The surface this nanobody covers on its target, a bacterial HTH asnC-type domain-containing protein, is made up of an exposed strand, a neighbouring helix and the loop between them. The strand offers backbone hydrogen bonds, while the helix presents hydrophobic side chains beside a glutamate.

Target sequence: MTLDRQDRIILEILQQDATLPVAEIAARANLSAPSCWRRIRQLREAGIIRRQVALLDAARVNLGVTVISSVTLRDKSVAGQKRFESFANERNEVQECLLLSGGRDYQLKVIVPTIKDYEHFLTSVLLDLPIVESAESNFVLREAKQTTALPLGLTSLGLQD

Starting nanobody: EVQLVESGGGVVQPGGSLRLSCAASGFLGRLLSQYWYRQAAGIERELIASITEGGSTDYVDSVKGRFTISRDNSENTMYLQMNSLRAEDTGLYYCTAKYLYKGEFSMRVKAYWGQGTLVTVSS

Predicted starting complex, target first:
Amino acid sequence: MTLDRQDRIILEILQQDATLPVAEIAARANLSAPSCWRRIRQLREAGIIRRQVALLDAARVNLGVTVISSVTLRDKSVAGQKRFESFANERNEVQECLLLSGGRDYQLKVIVPTIKDYEHFLTSVLLDLPIVESAESNFVLREAKQTTALPLGLTSLGLQD
Amino acid sequence: EVQLVESGGGVVQPGGSLRLSCAASGFLGRLLSQYWYRQAAGIERELIASITEGGSTDYVDSVKGRFTISRDNSENTMYLQMNSLRAEDTGLYYCTAKYLYKGEFSMRVKAYWGQGTLVTVSS
Repeated sequence: MTLDRQDRIILEILQQDATLPVAEIAARANLSAPSCWRRIRQLREAGIIRRQVALLDAARVNLGVTVISSVTLRDKSVAGQKRFESFANERNEVQECLLLSGGRDYQLKVIVPTIKDYEHFLTSVLLDLPIVESAESNFVLREAKQTTALPLGLTSLGLQD
Repeated sequence: EVQLVESGGGVVQPGGSLRLSCAASGFLGRLLSQYWYRQAAGIERELIASITEGGSTDYVDSVKGRFTISRDNSENTMYLQMNSLRAEDTGLYYCTAKYLYKGEFSMRVKAYWGQGTLVTVSS
């Protein structure tokens, strides 16, 4: 699917506030409401808009501790990676699990209510022995920036309108 | 740094017994778990016994009832009592342990391994 300038404008608006009425999105993108509605539907059908969800304030829901953990596996094979990723995918505390290049294998972002809860999470890695050689975890002291908006301005998207 | 040293391997006849030791030294964190592995020639390392911080034990089926893992709380030493030894028990026996290290703004888990002790069961 080839995206044009109006598609980019729609996406930029939706990334900031997906609750806006279609008529308002259309006005900002210089489209009729029916045309805007059709474009949004096509963006969803193409999988460019994956899903729409509410974003919560973690502190207000008593998830006060965020941790970045760098994990090194002893078994770096595909089977070892699958076992570790299966573990991470089953844990709701794990918000991100990233396979990295370099000397560390994975980075996890974990959110829990308390430091004791994180210690329990970390020690549950015992179920995956001998797969984990080490895990080094640092508590996030402040989230200086957090965004879900993709930087569409860095792409050629919509340059040829 | 943590060092694990196995001892107690040797040559024994089928039906015999051996007791392996794994002594830990160095900068020890909080012990989470300890394990015995074995490796026969041409085979991957096999987990055979485990003991948790709380003392719960687990064994692979092939050694259940014959092997007993234990720990001396005061000496940082883990043991593997091996009874009714069989030819297929021949191999290098490794101990490993995971430790938790807590810092002011961090936590770290790290596994350490011994170099192994050879057990030979021959008639």

All structures and binding effects here are computed, and none was measured in an experiment. Residues are numbered sequentially along each chain, without an antibody numbering scheme.

At the start, the binder's CDR3 loop lies along the strand, pairing the backbones of Met107, Val109 and Ala111 with target Ser137, Ala135 and Glu133. Each round mutates the parent sequence, meaning the best nanobody so far.

What happens with S33T and R108S, when binder Ser33 in CDR1 only grazes target Leu126 and binder Arg108 rests against target Glu136? The pair is predicted to be harmless but brings no gain, so the parent sequence stays. Thr33 has no lasting contact, and Ser108 still meets Glu136, which suggests that a long, positive side chain is dispensable here.

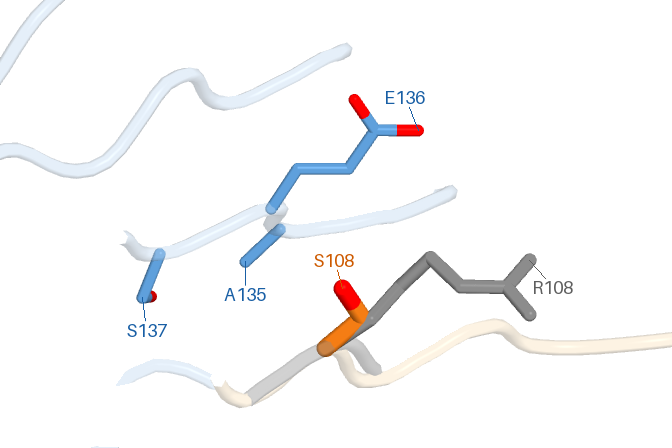
R108S beside target Ala135, Glu136 and Ser137, with the old side chain in gray, the new one in orange and the target in blue. The close-ups each come from a single predicted structure, whose polar contacts are dashed; only those that persist from model to model count as bonds in the text.

Binder Lys98 hydrogen-bonds to the backbone of target Val132, and binder Leu100 leans on target Glu119, so what do K98I and L100G do? They are expected to reduce affinity and are dropped. Ile98 reaches target Leu127, but its side chain cannot donate a hydrogen bond, and Gly100 loses touch with the target. Either loss could be responsible.

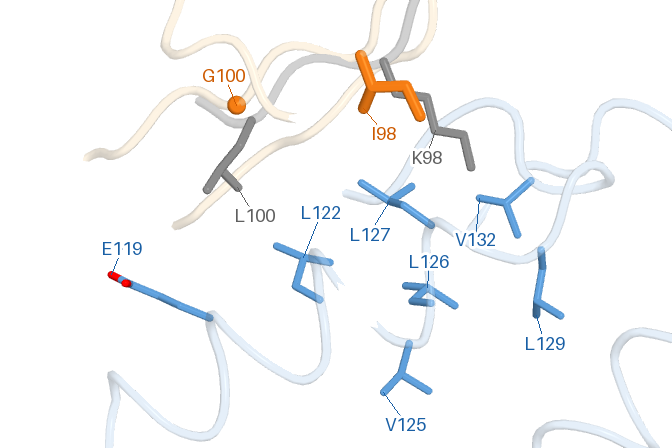
K98I and L100G among target residues including Glu119, Leu127 and Val132.

How about L31A with K110D, where binder Leu31 has no stable partner and binder Lys110 just brushes target Glu133 and Ser134? The modelled interaction is about as strong as before, and neither mutation is kept. Both positions remain peripheral, which probably explains their tolerance, although binder Leu47 now meets target Pro130.

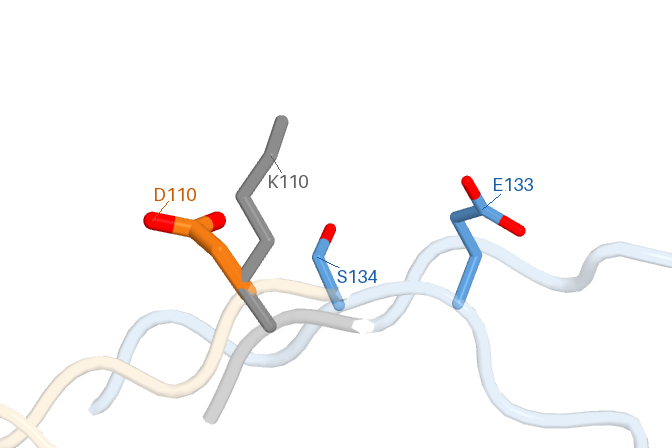
K110D next to target Glu133 and Ser134.

Binder Met107 lies among target Tyr118, Glu119, Leu122 and Phe139, while binder Ser33 skims target Leu126. What follows from S33N with M107W? This design is predicted to bind more tightly and becomes the parent sequence.

Trp107 keeps the backbone bond to target Ser137 and touches Ile115, Tyr118, Glu119 and Phe139, while Asn33 only grazes target Leu127. Binder Leu47 gains contact with target Pro130, and binder Leu100 and Phe105 lose contacts. The large indole ring plausibly fills the space between helix and strand better, but the two mutations are not tested separately.

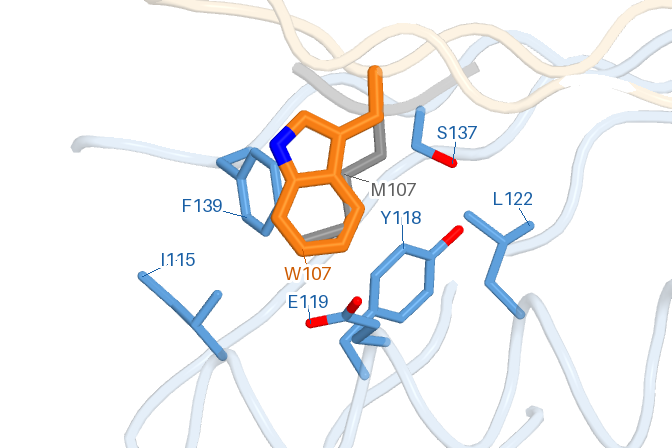
M107W amid target Ile115, Tyr118, Glu119, Leu122, Ser137 and Phe139.

What does a hydroxyl do in A111S, given that binder Ala111 already sits against target Glu133 and pairs with its backbone? The modelled interaction gets stronger, and the mutation is carried forward. Ser111 retains those contacts and adds a side-chain hydrogen bond to the Glu133 backbone. This likely secures the end of the paired strands, even though binder Lys98 loses a bond to the backbone of target Leu129.

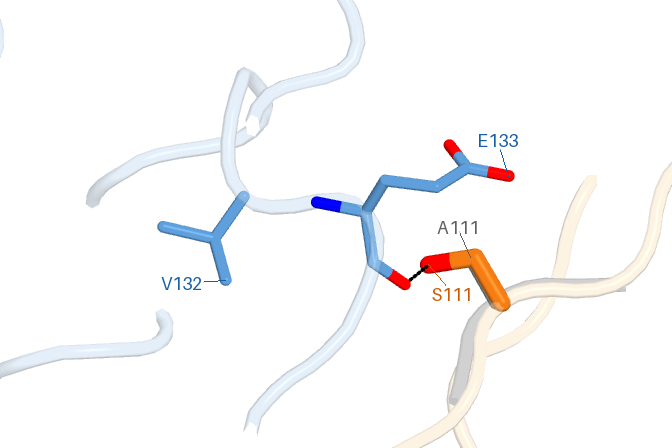
A111S with target Val132 and Glu133.

With binder Phe105 now against target Leu141 and binder Val109 against target Leu122, how do F105Y and V109A fare? The variant is predicted to bind more weakly and is set aside. Tyr105 bonds through its backbone to target Asn138, and Ala109 touches target Leu122 and Leu127. Binder Lys98 trades its bond to target Val132 for a salt bridge with Asp128, and binder Tyr35 and Leu47 leave target Pro130. The cost may lie in this rearrangement along the target's loop.

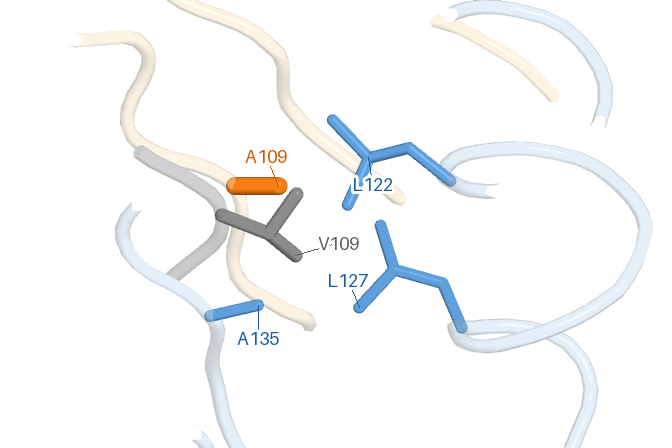
V109A near target Leu122, Leu127 and Ala135.

What if V109A, again shortening the side chain on target Leu122, comes with E104L, at a binder glutamate that has no regular target contact? This combination is predicted to be harmful, so the parent sequence stands. Leu104 finds no partner, Ala109 touches target Leu122 and Leu127, and the same contacts with target Pro130 and Val132 vanish. Suspicion falls on the shared mutation, V109A.

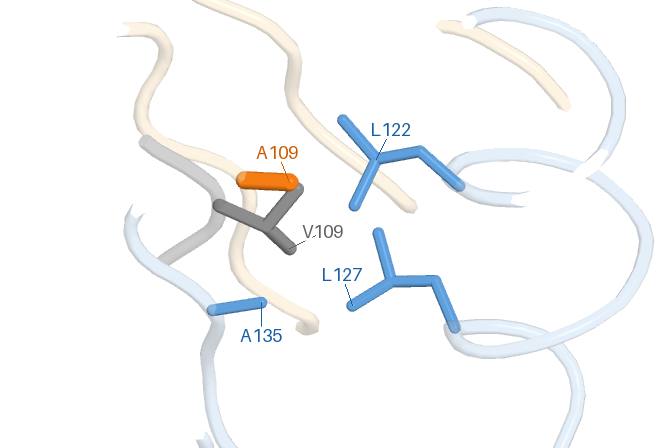
V109A with target Leu122, Leu127 and Ala135 around it.

Binder Val109 rests on target Leu122, and binder Ser111 holds target Glu133. What comes of enlarging one and shrinking the other, in V109I and S111G? The modelled interaction gets much weaker, and both are discarded. Ile109 touches target Leu122 and Leu127, while Gly111 keeps only its backbone pairing. Binder Trp113 loses its hydrogen bond to Glu133, and binder Tyr35 and Leu47 come off target Pro130. A missing hydroxyl and a more flexible backbone could loosen this end of CDR3, though the bulkier isoleucine may contribute.

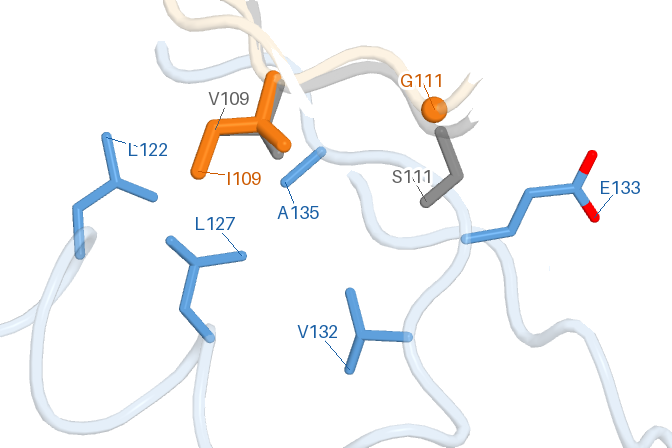
V109I and S111G alongside target Leu122, Leu127, Val132, Glu133 and Ala135.

How does V109A behave alone, trimming the valine that meets target Leu122? It is expected to reduce affinity and is not adopted. Ala109 touches target Leu122 and Leu127 and still pairs with Ala135, but the nanobody shifts on the target, again giving up contacts with Pro130 and Val132. In this parent sequence, valine seems to help seat the binder.

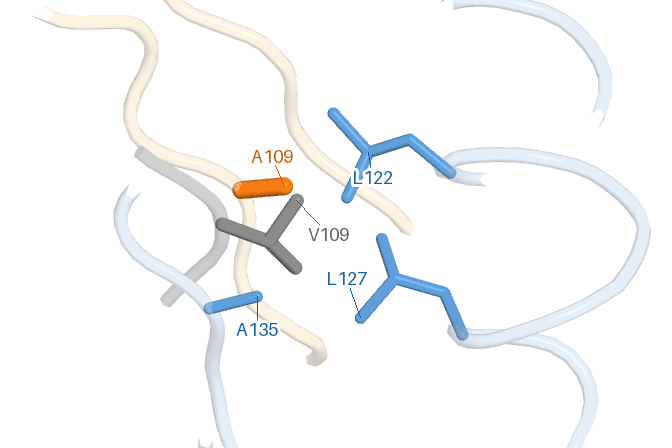
V109A facing target Leu122, Leu127 and Ala135.

And if that same trim beside target Leu122, V109A, is joined by K110D, at the binder lysine that skims target Glu133 and Ser134? Together they are expected to enhance affinity, and both enter the parent sequence. Ala109 now rests on target Leu127, still paired with Ala135. Binder Asn33 gains a hydrogen bond to target Asp128, and binder Lys98 gains bonds to the backbones of target Leu127 and Leu129.

Since V109A alone is unfavourable, K110D makes the difference in this setting, perhaps by allowing a closer fit to the target's loop. Yet Asp110 itself hardly touches the target, so its own contacts do not explain how.

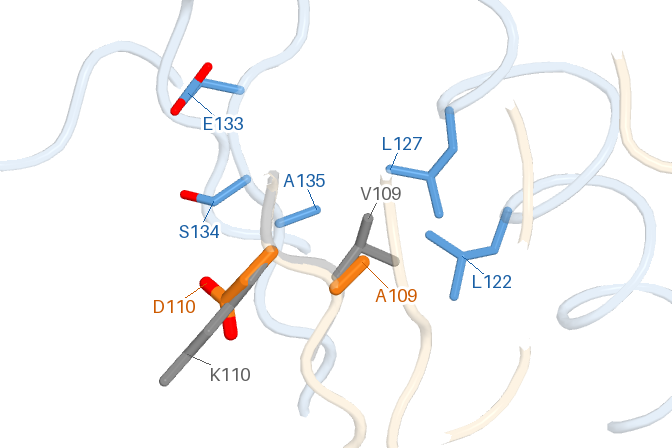
V109A and K110D with target Leu122, Leu127, Glu133, Ser134 and Ala135.

Now that binder Asn33 hydrogen-bonds to target Asp128, what does the reversal N33S do? Predicted affinity hardly moves, and Asn33 stays. Ser33 makes only glancing contact with target Leu127 and Asp128, so that hydrogen bond appears to be worth little, perhaps because water can replace it.

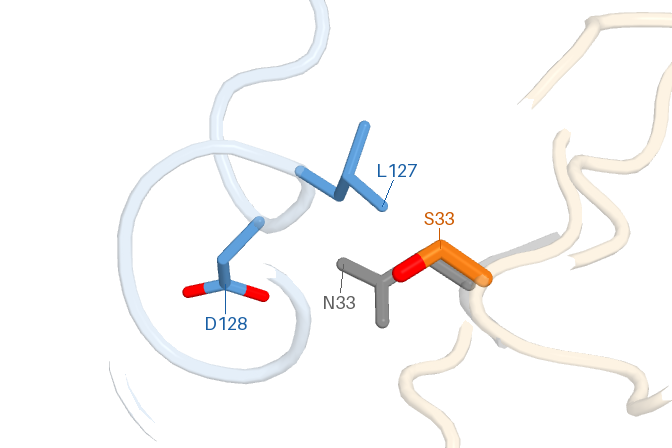
N33S close to target Leu127 and Asp128.

What about F105Y by itself, with binder Phe105 now just brushing target Asn138? It is predicted to be harmless, with no benefit, and the parent sequence is unchanged. Tyr105 brushes the same residue, its hydroxyl apparently finding nothing to hold.

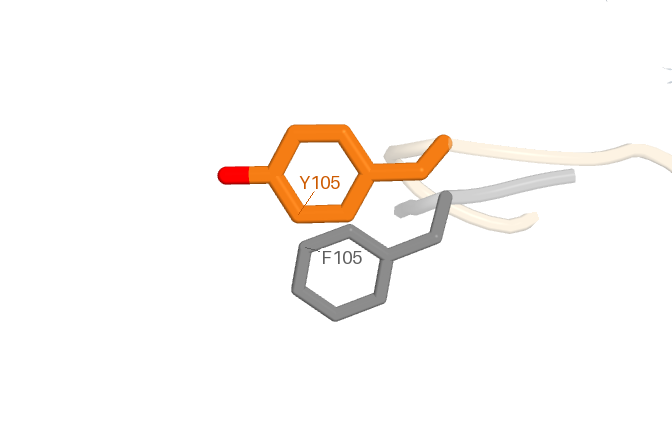
F105Y, with no target residue near enough to draw.

Does E104L alone matter, when binder Glu104 has no persistent contact with the target? The modelled interaction stays much the same, and glutamate is retained. Leu104 is equally unengaged, which probably makes the lost charge unimportant.

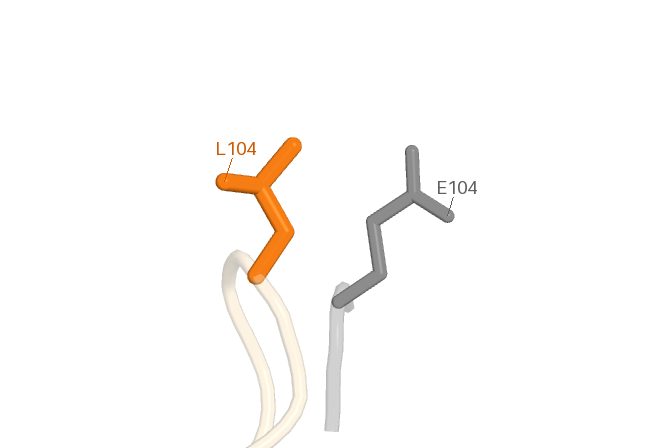
E104L, with no target residue within drawing distance.

Binder Ser111 now hydrogen-bonds to target Arg74 as well as to the Glu133 backbone, so what is the effect of S111I? The nanobody is predicted to bind more weakly, and serine stays. Ile111 keeps the backbone pairing and reaches target Leu127, but the hydroxyl's bonds are gone, and CDR1 loses contacts with target Leu127, Asp128 and Pro130. Taken with the alanine and glycine variants, this suggests a site suited to a small hydrogen-bonding side chain.

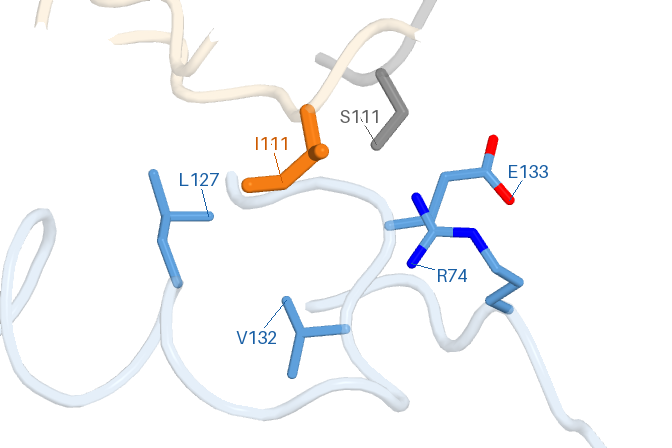
S111I among target Arg74, Leu127, Val132 and Glu133.

Binder Arg108 forms a salt bridge with target Glu136 but also lies near the like charge of target Arg104. Where does R108H leave the balance? Affinity is expected to be about the same, so arginine remains. His108 still rests on Glu136, and the lost attraction may be offset by the relief of repulsion.

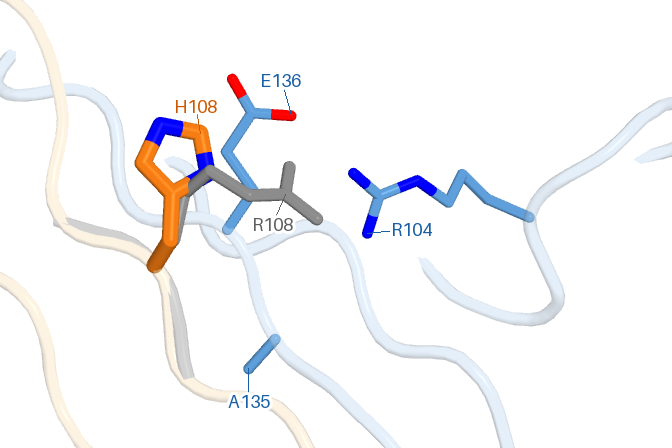
R108H beside target Arg104, Ala135 and Glu136.

What results from S106H and A109S, when binder Ser106 hydrogen-bonds to target Glu136 and binder Ala109 touches target Leu127? The pair is predicted to be neutral and is not kept. His106 preserves the hydrogen bond and leans on Glu136, Ser109 contacts target Leu127 and Ala135, and binder Phe105 engages target Phe139 and Leu141. The intact strand pairing may explain the tolerance, but the added contacts bring no evident gain.

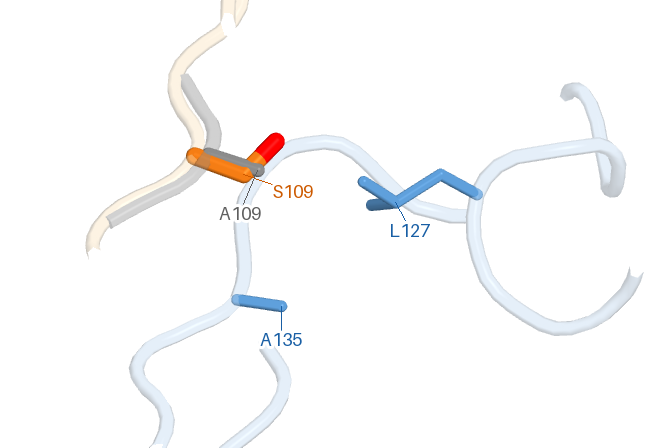
A109S next to target Leu127 and Ala135.

The best design overall comes from the tenth round. It carries S33N, M107W, V109A, K110D and A111S, and is predicted to bind far more tightly than the starting nanobody.

Final sequence: EVQLVESGGGVVQPGGSLRLSCAASGFLGRLLNQYWYRQAAGIERELIASITEGGSTDYVDSVKGRFTISRDNSENTMYLQMNSLRAEDTGLYYCTAKYLYKGEFSWRADSYWGQGTLVTVSS

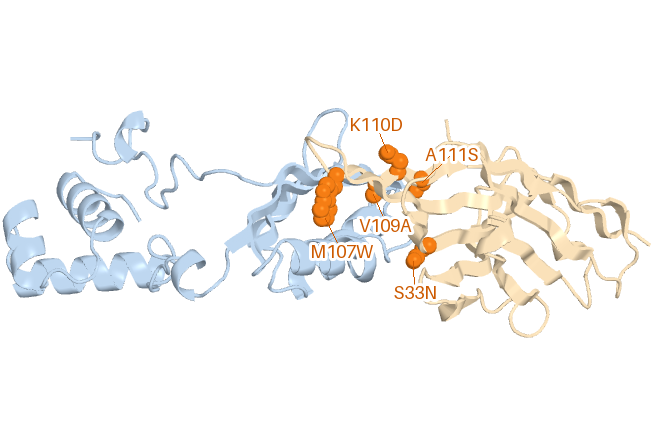
The whole final complex, with the target in pale blue, the binder in pale orange and the side chains that differ from the start as orange spheres.

Against this target, the predictions favor a CDR3 whose positions 107, 109 and 111 pair with the backbone of target Ser137, Ala135 and Glu133. They favor a large aromatic residue at binder position 107, between the target's helix and Phe139, and serine at 111, bonding to target Glu133 and Arg74. Binder position 109 depends on its neighbour: alanine is preferred with Asp110, but valine does better than alanine with Lys110. Around this core, the best model has binder Lys98 bonding to the backbone of the target's loop, binder Tyr35 and Leu47 covering target Pro130, and binder Arg30 and Lys102 forming salt bridges with target Glu119.

Binder positions 33, 104, 105 and 108 tolerate the substitutions tried, with little predicted effect of their own. The predictions argue against removing the hydroxyl at 111, replacing Lys98 and Leu100 together with isoleucine and glycine, or shortening Val109 without the accompanying aspartate. Several designs with weaker predicted binding lose their hold on target Pro130, so new contacts that come at that price deserve caution.